# Interface mutations in a minibinder against a TIGR02266 family protein

## Target and binding site

The target was a bacterial protein of the TIGR02266 family, or possibly one domain of it.

Target sequence: MDSHPIVVPVRFSGGGLALQSTTSRMSAEAAFVRSIVSPKEGVQMTVVLFLPGERLPLQLAGRVTEIVPIGSPGKEAGFWVAFASLPAEASKRLEDFLIKRRGAHPTPQAPIERRSFGRAPARLKVSWRSARDFLQAWSQNISRGGVFVATNDPPPLREVVELQLELPDGEPPARTKAEVVQRTTPEEARASGRAAGAGLQFIGGDDEFRRRLDACLEKLLK

The site spanned several beta strands and neighbouring loops, where hydrophobic side chains lay among arginines. The starting binder was a 64-residue protein with four helices.

Starting binder: QNFYNMSEEEVRKLFEFMLDEFGGNPEALMDFLSEYSVESLERFFGSPESFRQFLKILEEKLSQ

The predicted pose of the binder on its target:
């Protein structure tokens, strides 16, 4: 499904529920509604989307097509709603909003960590045998805010992990949080010729972690 | 529960749920809400009173 990470205030009702929430993904045909409570699959819903800059909300009918229950590893709890056919004016309002969100500016988005209520984050340790291996990883991923961890047991997509980097500069380990943004199982690795493991994106804003990485790189390149 | 009637407890629960969408960052939540009109937000929260209560909680978080 070609959906985008778009956050919209939403009210929904149907199947014995009447609640307020936000979406976390949307397309012209469907939205993922964050919720710890969901209707049964197939239930008809009234969905009221609050679009920025508009005085009146967009009310539409939809059907629950998929449920992600609370506690699903690496996933936000909620449900997908497929929109029913929209009147032309409503369809234009939705299309115009989606074009603005896809073409201009990323919507504010929560870090994936918020989905893991009551569970300790997985802890991953990454080390390199040599400065050469680290510099290769730097050129491939670390300079763009990520790292690949080769493992036969990668964490689920979207899981936030605690990451410890043992850098080859002889200094104490660098620590940060990271989100799993790519995952290659051993089966997929065999089929594609790629290494099994997880692609991790550092969760930004950690100036100490960044300074630690920069200092390591300077030391190695001198 | 009614779309238009929120108790104080329900407002606080919705606040925490929405704040979580923005990584616990009240400035990000404020920036998000600033793109909406007061009228639209009052409808979303169900009443002017519920919206004011939500803002009060948000302002408390922003002062921390």
């Amino acid at each position: 499904m070609d959906s985008h990470p778009i956050v919209v205030p939403v009210r929904f009702s149907g199947g014995g529920l009447a609640l307020q929430s936000t979406t976390s993904r949307m397309s012209a045909e469907a939205a993922f509604v964050r919720s710890i409570v969901s209707p049964k699959e197939g239930v008809q819903m009234t969905v009221v989307l609050f679009l920025p800059g508009e005085r009146l909300p967009l009310q539409l009918a939809g059907r629950v097509t998929e449920i992600v229950p609370i506690g699903s590893p690496g996933k936000e709890a909620g449900f997908w709603v497929a929109f029913a056919s929209l009147p032309a004016e409503a369809s234009k309002r939705l299309e115009d909003f989606l074009i603005k969100r896809r073409g201009a500016h990323p919507t504010p988005q929560a870090p994936i960590e918020r989905r893991s209520f009551g569970r300790a984050p997985a802890r991953l340790k990454v080390s390199w045998r040599s400065a050469r291996d680290f510099l290769q990883a730097w050129s491939q991923n670390i300079s763009r805010g990520g790292v690949f961890v080769a493992t036969n047991d990668p964490p689920p997509l979207r899981e936030v992990v605690e990451l410890q980097l043992e850098l080859p500069d002889g200094e104490p380990p660098a620590r940060t949080k990271a989100e799993v943004v790519q995952r290659t199982t051993p089966e997929e690795a065999r089929a594609s010729g790629r290494a099994a493991g997880a692609g991790l994106q550092f969760i930004g804003g950690d100036d100490e972690f960044r300074r630690r990485l920069d200092a390591c790189l300077e030391k190695l390149l001198k | 529960q009614n779309f238009y009637n929120m108790s104080e407890e329900e407002v606080r629960k919705l606040f925490e749920f929405m704040l979580d969408e923005f990584g616990g960052n009240p400035e990000a939540l404020m920036d998000f809400l600033s793109e909406y009109s007061v009228e639209s937000l009052e409808r979303f929260f169900g009443s002017p009173e519920s919206f004011r209560q939500f803002l009060k909680i948000l302002e408390e978080k922003l002062s921390q």

All structures and effects on binding described here were computed rather than measured. Each design was made by mutating the best binder available at that point, called the baseline.

## Contacts around target R11 and R34

The first design combined F3Y, F17D and S40G. Binder F3, in the amino-terminal loop, lay against target R11, F12, A18 and L19. F17, in helix 1, touched target R34 and made a backbone hydrogen bond to it, while S40, in helix 3, grazed target F50, E54 and R55. This binder was predicted to engage the target far less tightly than the baseline, and had no reliable pose. A charge at position 17 or a helix-weakening glycine could have been responsible.

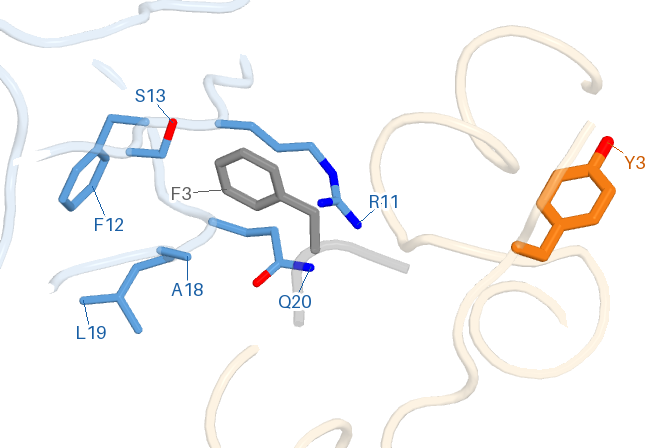
F3Y near target R11, F12, A18 and L19, with the old side chain in gray, the new one in orange and target residues in blue. Only one of the repeated predictions is pictured each time, with dashes for its possible hydrogen bonds; the discussion ignores those that don't recur across predictions.

The binder was next altered by E35W and F44V. E35, in helix 2, formed a salt bridge with target R101 and a backbone hydrogen bond with target G53. F44, in helix 3, nestled among target P9, V10, R11, Q20 and F50. The predicted grip was greatly loosened, and the binder's position became uncertain. Tryptophan cannot form the salt bridge, and valine was probably too small to replace the ring.

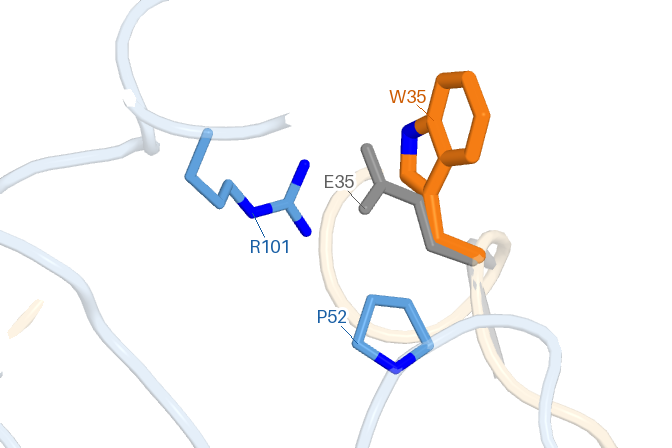
E35W beside target P52 and R101.

Another design carried Q1S, F17S, E21A and K56R. In helix 1, F17 and E21 both met target R34, E21 through a salt bridge. The terminal Q1 brushed target A18, and K56, in helix 4, had no lasting contact. Bearing these mutations, the binder was predicted to bind much less strongly. No dependable complex emerged, possibly because two side chains facing target R34 were shortened together.

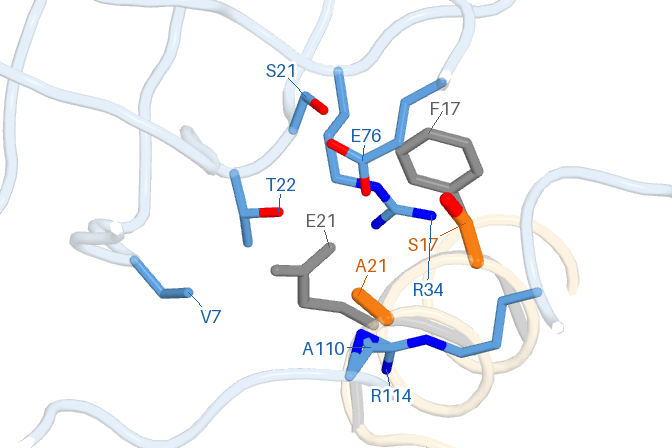
E21A and F17S with target V7, R34 and E76.

D20E lengthened a helix 1 side chain that paired with target R34, and S40E placed an acid near target E54 and R55. There was reason to expect much weaker binding from the pair. The binder could not be placed with confidence, so contacts did not show which mutation was at fault.

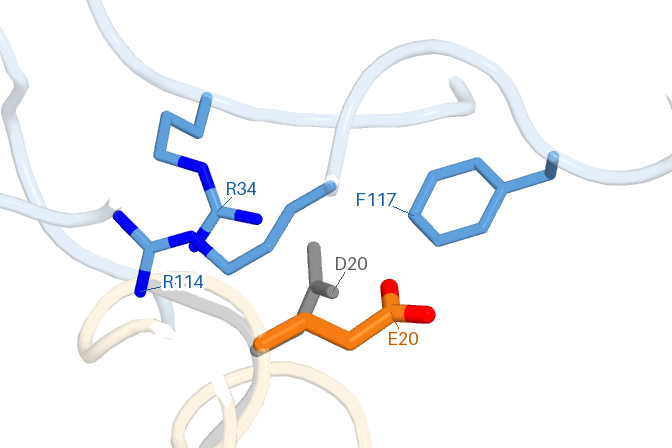
D20E near target R34, R114 and F117.

Binding was then evaluated for F3I, D20I, F32M and R43Q. F3 and D20 contacted target R11 and R34, respectively. F32, in helix 2, covered target V7 and P9, and R43, in helix 3, rested on target F50 near the like charge of target R55. Together the mutations neither clearly helped nor hurt predicted binding, and they were not kept. In a shifted pose, both isoleucines made only glancing contact, M32 held target P9, and Q43 still touched target F50. Relief of repulsion, with new packing by binder F17 and F22, may have offset the losses.

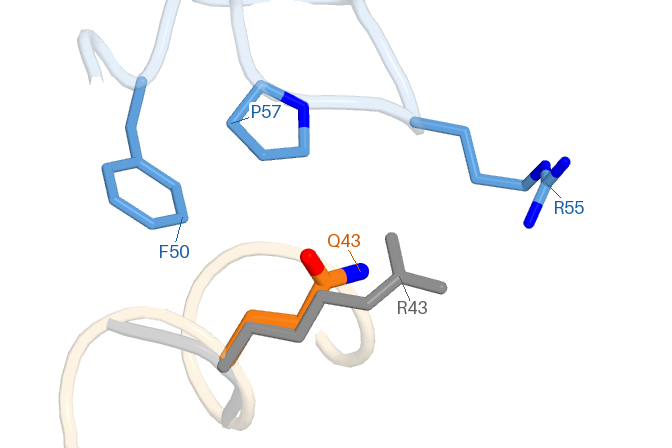
R43Q beside target F50, R55 and P57.

E21A was paired with S40D, at the edge of the helix 3 contact. Besides pairing with target R34, E21 lay against target V7 and close to the like-charged target E76. This design was predicted to weaken binding and gave no trustworthy pose. Repulsion between D40 and target E54 was one possibility, although serine 40 may instead have had a local structural role.

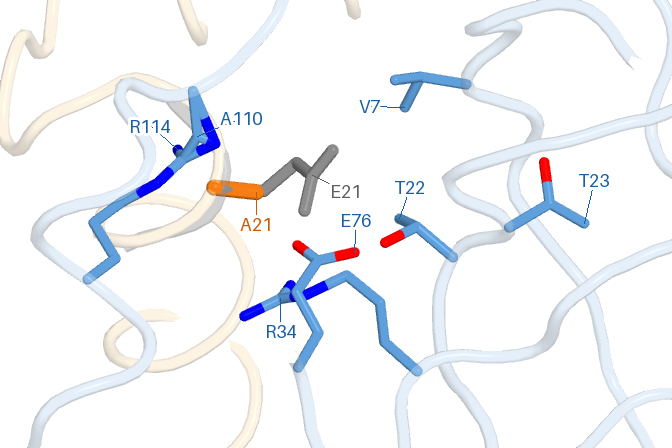
E21A among target V7, T22, R34 and E76.

## The target's strand surface

F3M, F22Y and F44Q changed three phenylalanines. F3 and F44 both touched target R11, whereas F22, in helix 1, only skimmed target V7 and P108. The binder bearing them was expected to engage the target far less tightly than the baseline. Its placement was unresolved, but polar glutamine was plausibly a poor substitute for F44 against target P9, V10 and F50.

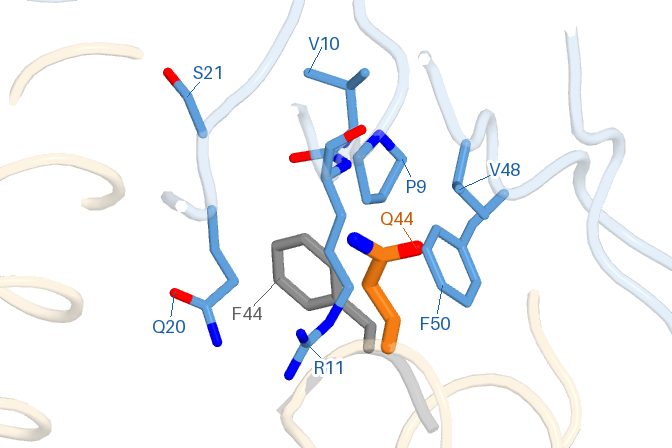
F44Q with target P9, V10, R11, Q20 and F50.

Helix 1 was altered by L14P, F17K and D20E. L14 had leaned on target Q20, and the other two residues had met target R34. The computed grip was sharply loosened, leaving no well-defined complex. Proline may have distorted the helix, and lysine would have brought a positive charge close to the target arginine.

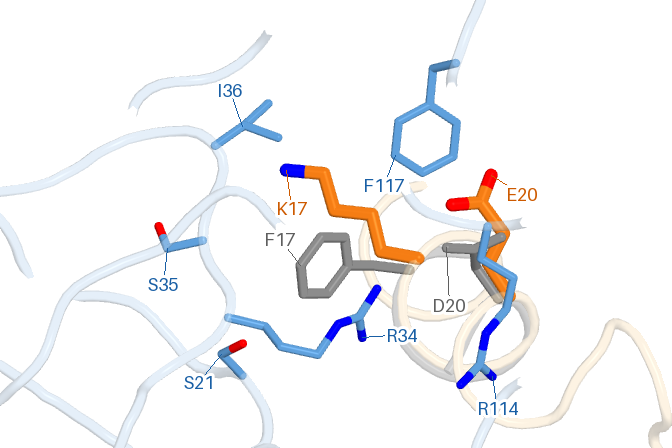
F17K and D20E near target R34, S35 and I36.

The next design joined F3V and F22Q, at the sites near target R11 and V7, with Y36T. Y36, in the loop after helix 2, lay against target P9, F50, L51 and P52 and hydrogen-bonded to the F50 backbone. With these mutations, the binder was modelled to bind much less strongly, in no settled orientation. Threonine probably could not span the surface that tyrosine had covered, though its effect was not isolated.

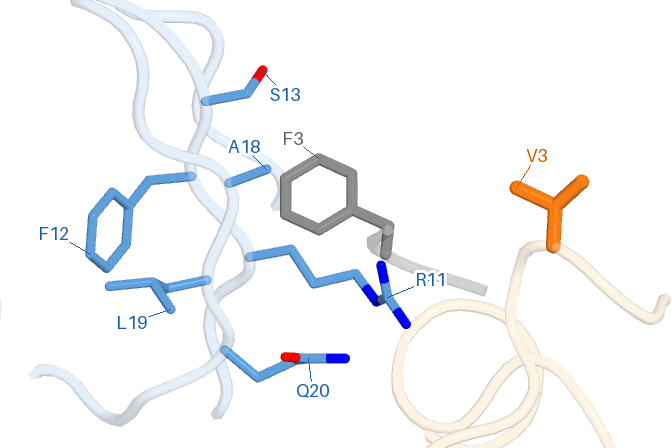
F3V beside target R11, F12, A18 and L19.

F22Y and R43Y introduced tyrosines at the light contact with target V7 and the closer one with target F50. Binding was expected to be weaker as a result. No reliable contacts were available to explain this, although a rigid ring may have fitted position 43 less well than a flexible chain.

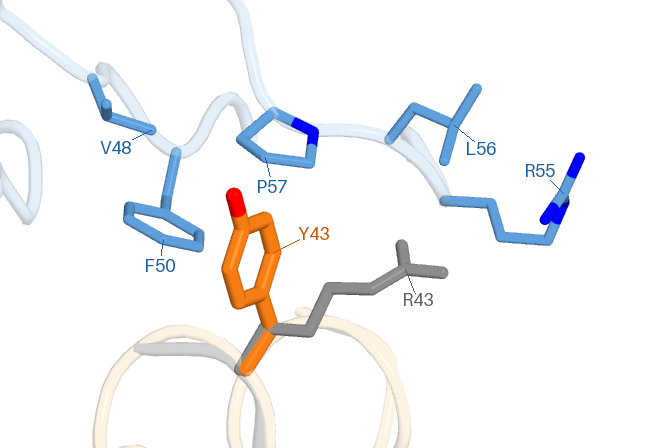
R43Y near target V48, F50, R55 and P57.

Y4K, E21A and R43M were evaluated together. Y4, in the amino-terminal loop, grazed target R11, while E21 touched target V7 and R34, and R43 touched target F50. The combination helped predicted binding and became the baseline. The pose shifted: M43 lay across target F50 and P57, F44 gained a backbone hydrogen bond to target Q20, A21 made little contact, and K4 made none that persisted. Methionine probably suited this hydrophobic patch, and removing like charges near target R55 and E76 may have outweighed the lost salt bridge. E21A had also appeared in two poorer designs, so its value remained unclear.

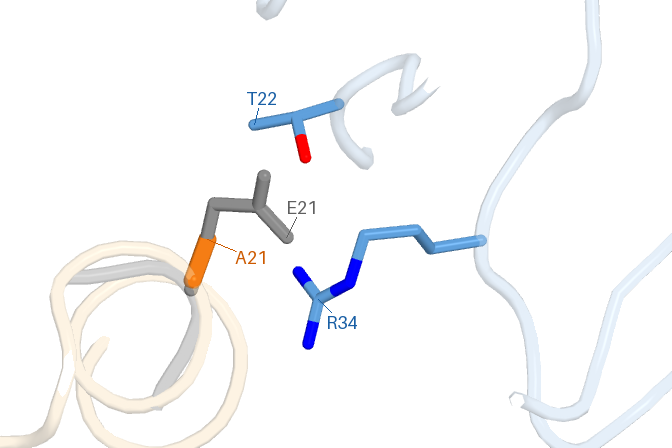
E21A beside target T22 and R34.

Y36W, F44L and R52F were made on this new baseline. Y36 and F44 both contacted target P9 and F50, whereas R52, in helix 4, had no stable partner on the target. The design was predicted to weaken binding greatly and lacked a credible pose. Both interface replacements were still hydrophobic, which suggested that shape, or the tyrosine hydrogen bond, also mattered.

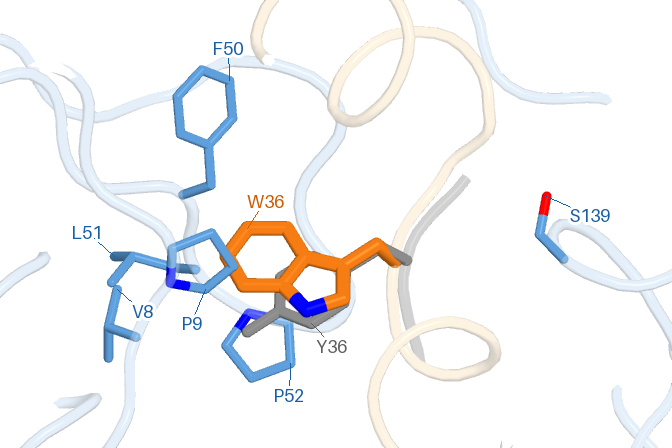
Y36W with target P9, F50, L51 and P52.

## The binder's amino-terminal loop and first helix

The following design contained F3Y, R12E, F17S and V38E. In the baseline, F17 lay against target R34 and S35. F3 no longer made steady contact, nor did R12 in helix 1 or V38 in helix 3 have any. This binder was predicted to engage the target more tightly, and all four mutations were carried forward. As the pose moved, Y3 settled against target R11, and S17 kept the backbone hydrogen bond to target R34 while adding another hydrogen bond to it. The extra negative charge may also have suited the arginine-rich site. F3Y and F17S had each occurred in a much poorer design, so any benefit appeared to depend on context.

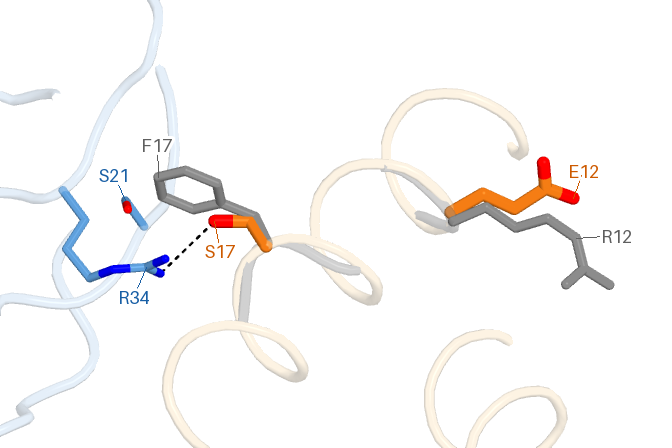
F17S and R12E, shown with target S21 and R34.

The binder was then altered by Y3D, E35M and F44D, replacing the ring on target R11, the acid paired with target R101 and the ring on the central strands. Its modelled grip was greatly loosened, and no pose could be assigned. Placing a charge against the hydrophobic surface under position 44 was a likely contributor.

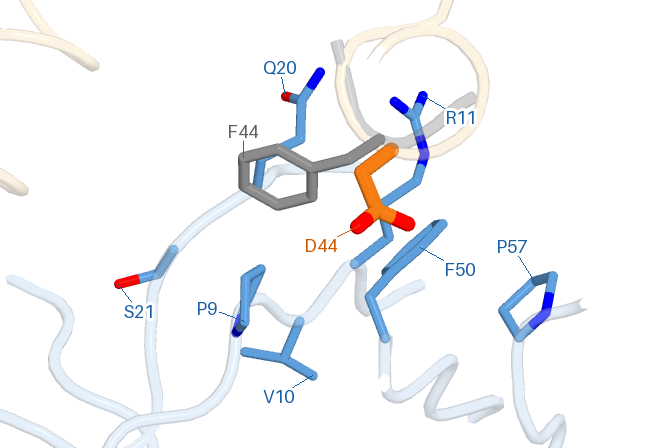
F44D among target P9, V10, R11, Q20 and F50.

L14H and S17I changed the helix 1 residues that touched target Q20 and hydrogen-bonded to target R34, respectively. Bearing both, the binder was predicted to bind much more strongly, and it became the baseline. H14 rested on target S21, and I17 retained only the backbone hydrogen bond to target R34. The pose shifted again, bringing Y3 onto target V48, F50 and P57. Binder M18 and A21 lost their packing against target T22 and R34, and F44 lost its hydrogen bond to target Q20. The gain may therefore have been indirect, arising from better burial of Y3.

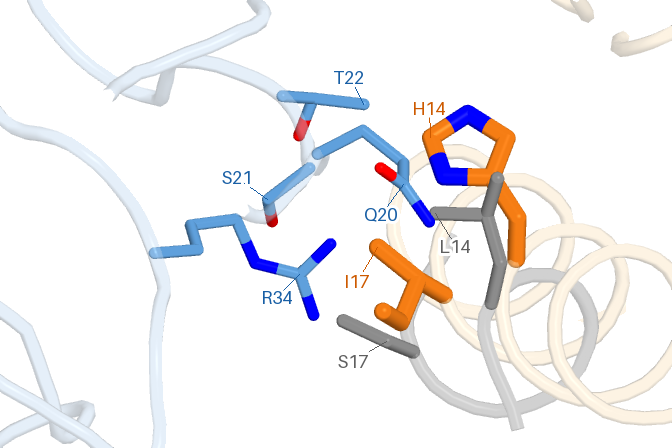
S17I and L14H near target Q20, S21, T22 and R34.

## Target F50 and the adjoining loop

Q1R, E35G, Y36F and M43S were introduced together. Q1 had no consistent contact, E35 held target G53 and R101, Y36 hydrogen-bonded to the target F50 backbone, and M43 covered target F50 and P57. There was reason to expect far weaker binding, and the arrangement of the complex was uncertain. The design removed an acid, a hydrogen-bonding hydroxyl and a hydrophobic chain, any of which could have mattered.

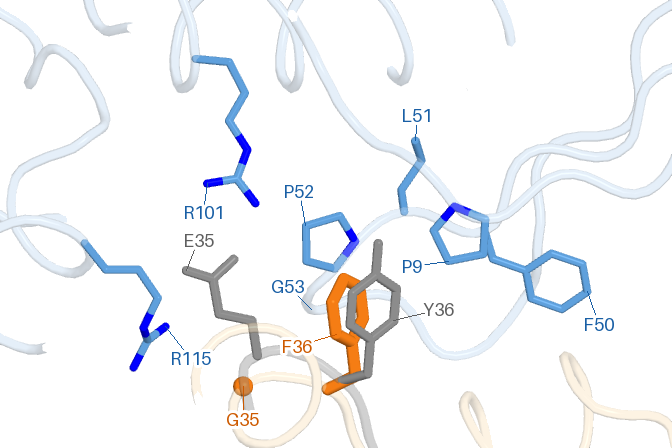
Y36F and E35G with target P9, F50, G53 and R101.

Binding was evaluated for E35A and Y36E, at adjacent residues that met target R101 and the stretch from target F50 to G53. The pair severely hurt predicted binding and yielded no convincing pose. Moving the acid along by one position probably failed to restore the salt bridge while sacrificing the aromatic packing.

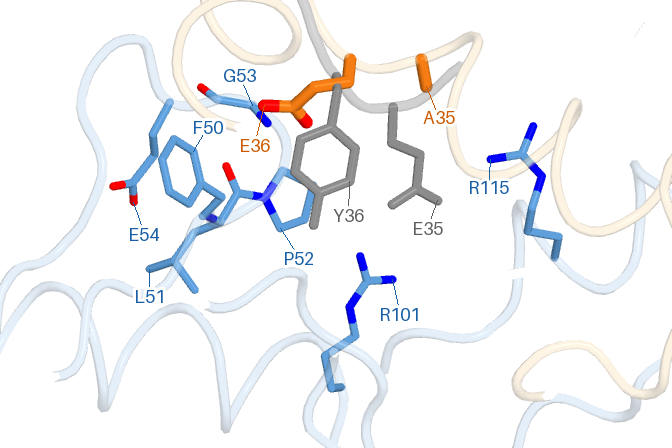
Y36E and E35A beside target F50, P52, E54 and R101.

M43H replaced the methionine on target F50 and P57, and G46D changed a loop glycine that lightly touched target R11. This design was predicted to weaken binding substantially, with the binder's location left in doubt. Histidine may have been too polar or rigid for the patch, or the loop may have needed the flexibility of glycine.

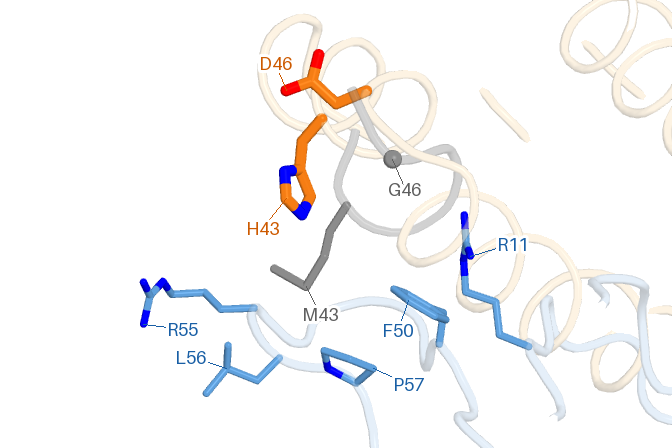
M43H and G46D near target R11, F50, R55 and P57.

## The complete interface

The best design was the one obtained with L14H and S17I, and its predicted binding was far stronger than that of the starting binder. In all, it carried F3Y, Y4K, R12E, L14H, F17I, E21A, V38E and R43M.

Final binder: QNYKNMSEEEVEKHFEIMLDAFGGNPEALMDFLSEYSEESLEMFFGSPESFRQFLKILEEKLSQ

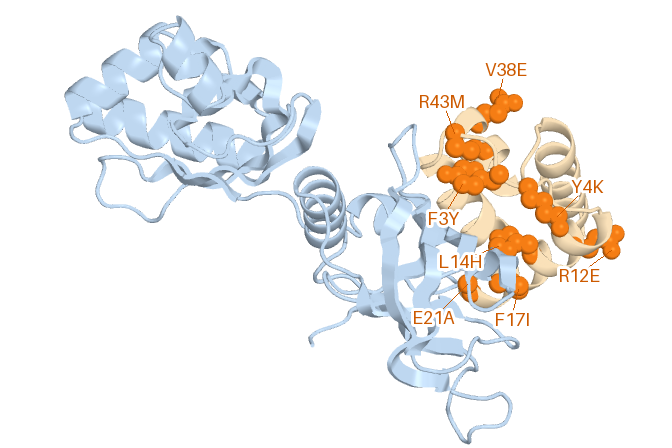
The final complex, with the target in pale blue, the binder in pale orange and side chains that differ from the start as orange spheres.

The predictions favored an aromatic core, with phenylalanine at binder position 44 against target P9, V10, R11, Q20 and F50, and tyrosine at 36 supplying both packing and a hydrogen bond. They also favored glutamate at 35, paired with target R101. Every design that changed one of these positions fared far worse, although none was mutated alone.

Around this core, the predictions favored methionine at 43 and tyrosine at 3, which shared target F50 and P57. In helix 1 they favored histidine at 14 together with isoleucine at 17, and alanine sufficed at 21. Binder F22 and F32 covered target V7, while D20 and E39 paired with target R34 and R55. D20 and F32 were replaceable in one combination, and E39 was never varied.

The predictions disfavored designs with smaller or polar residues at 44, rings or serine at 43, charges at 17, proline in helix 1, or replacements of S40 or G46. Because mutations always came in groups, these preferences were best supported where they recurred, above all at binder positions 35, 36 and 44.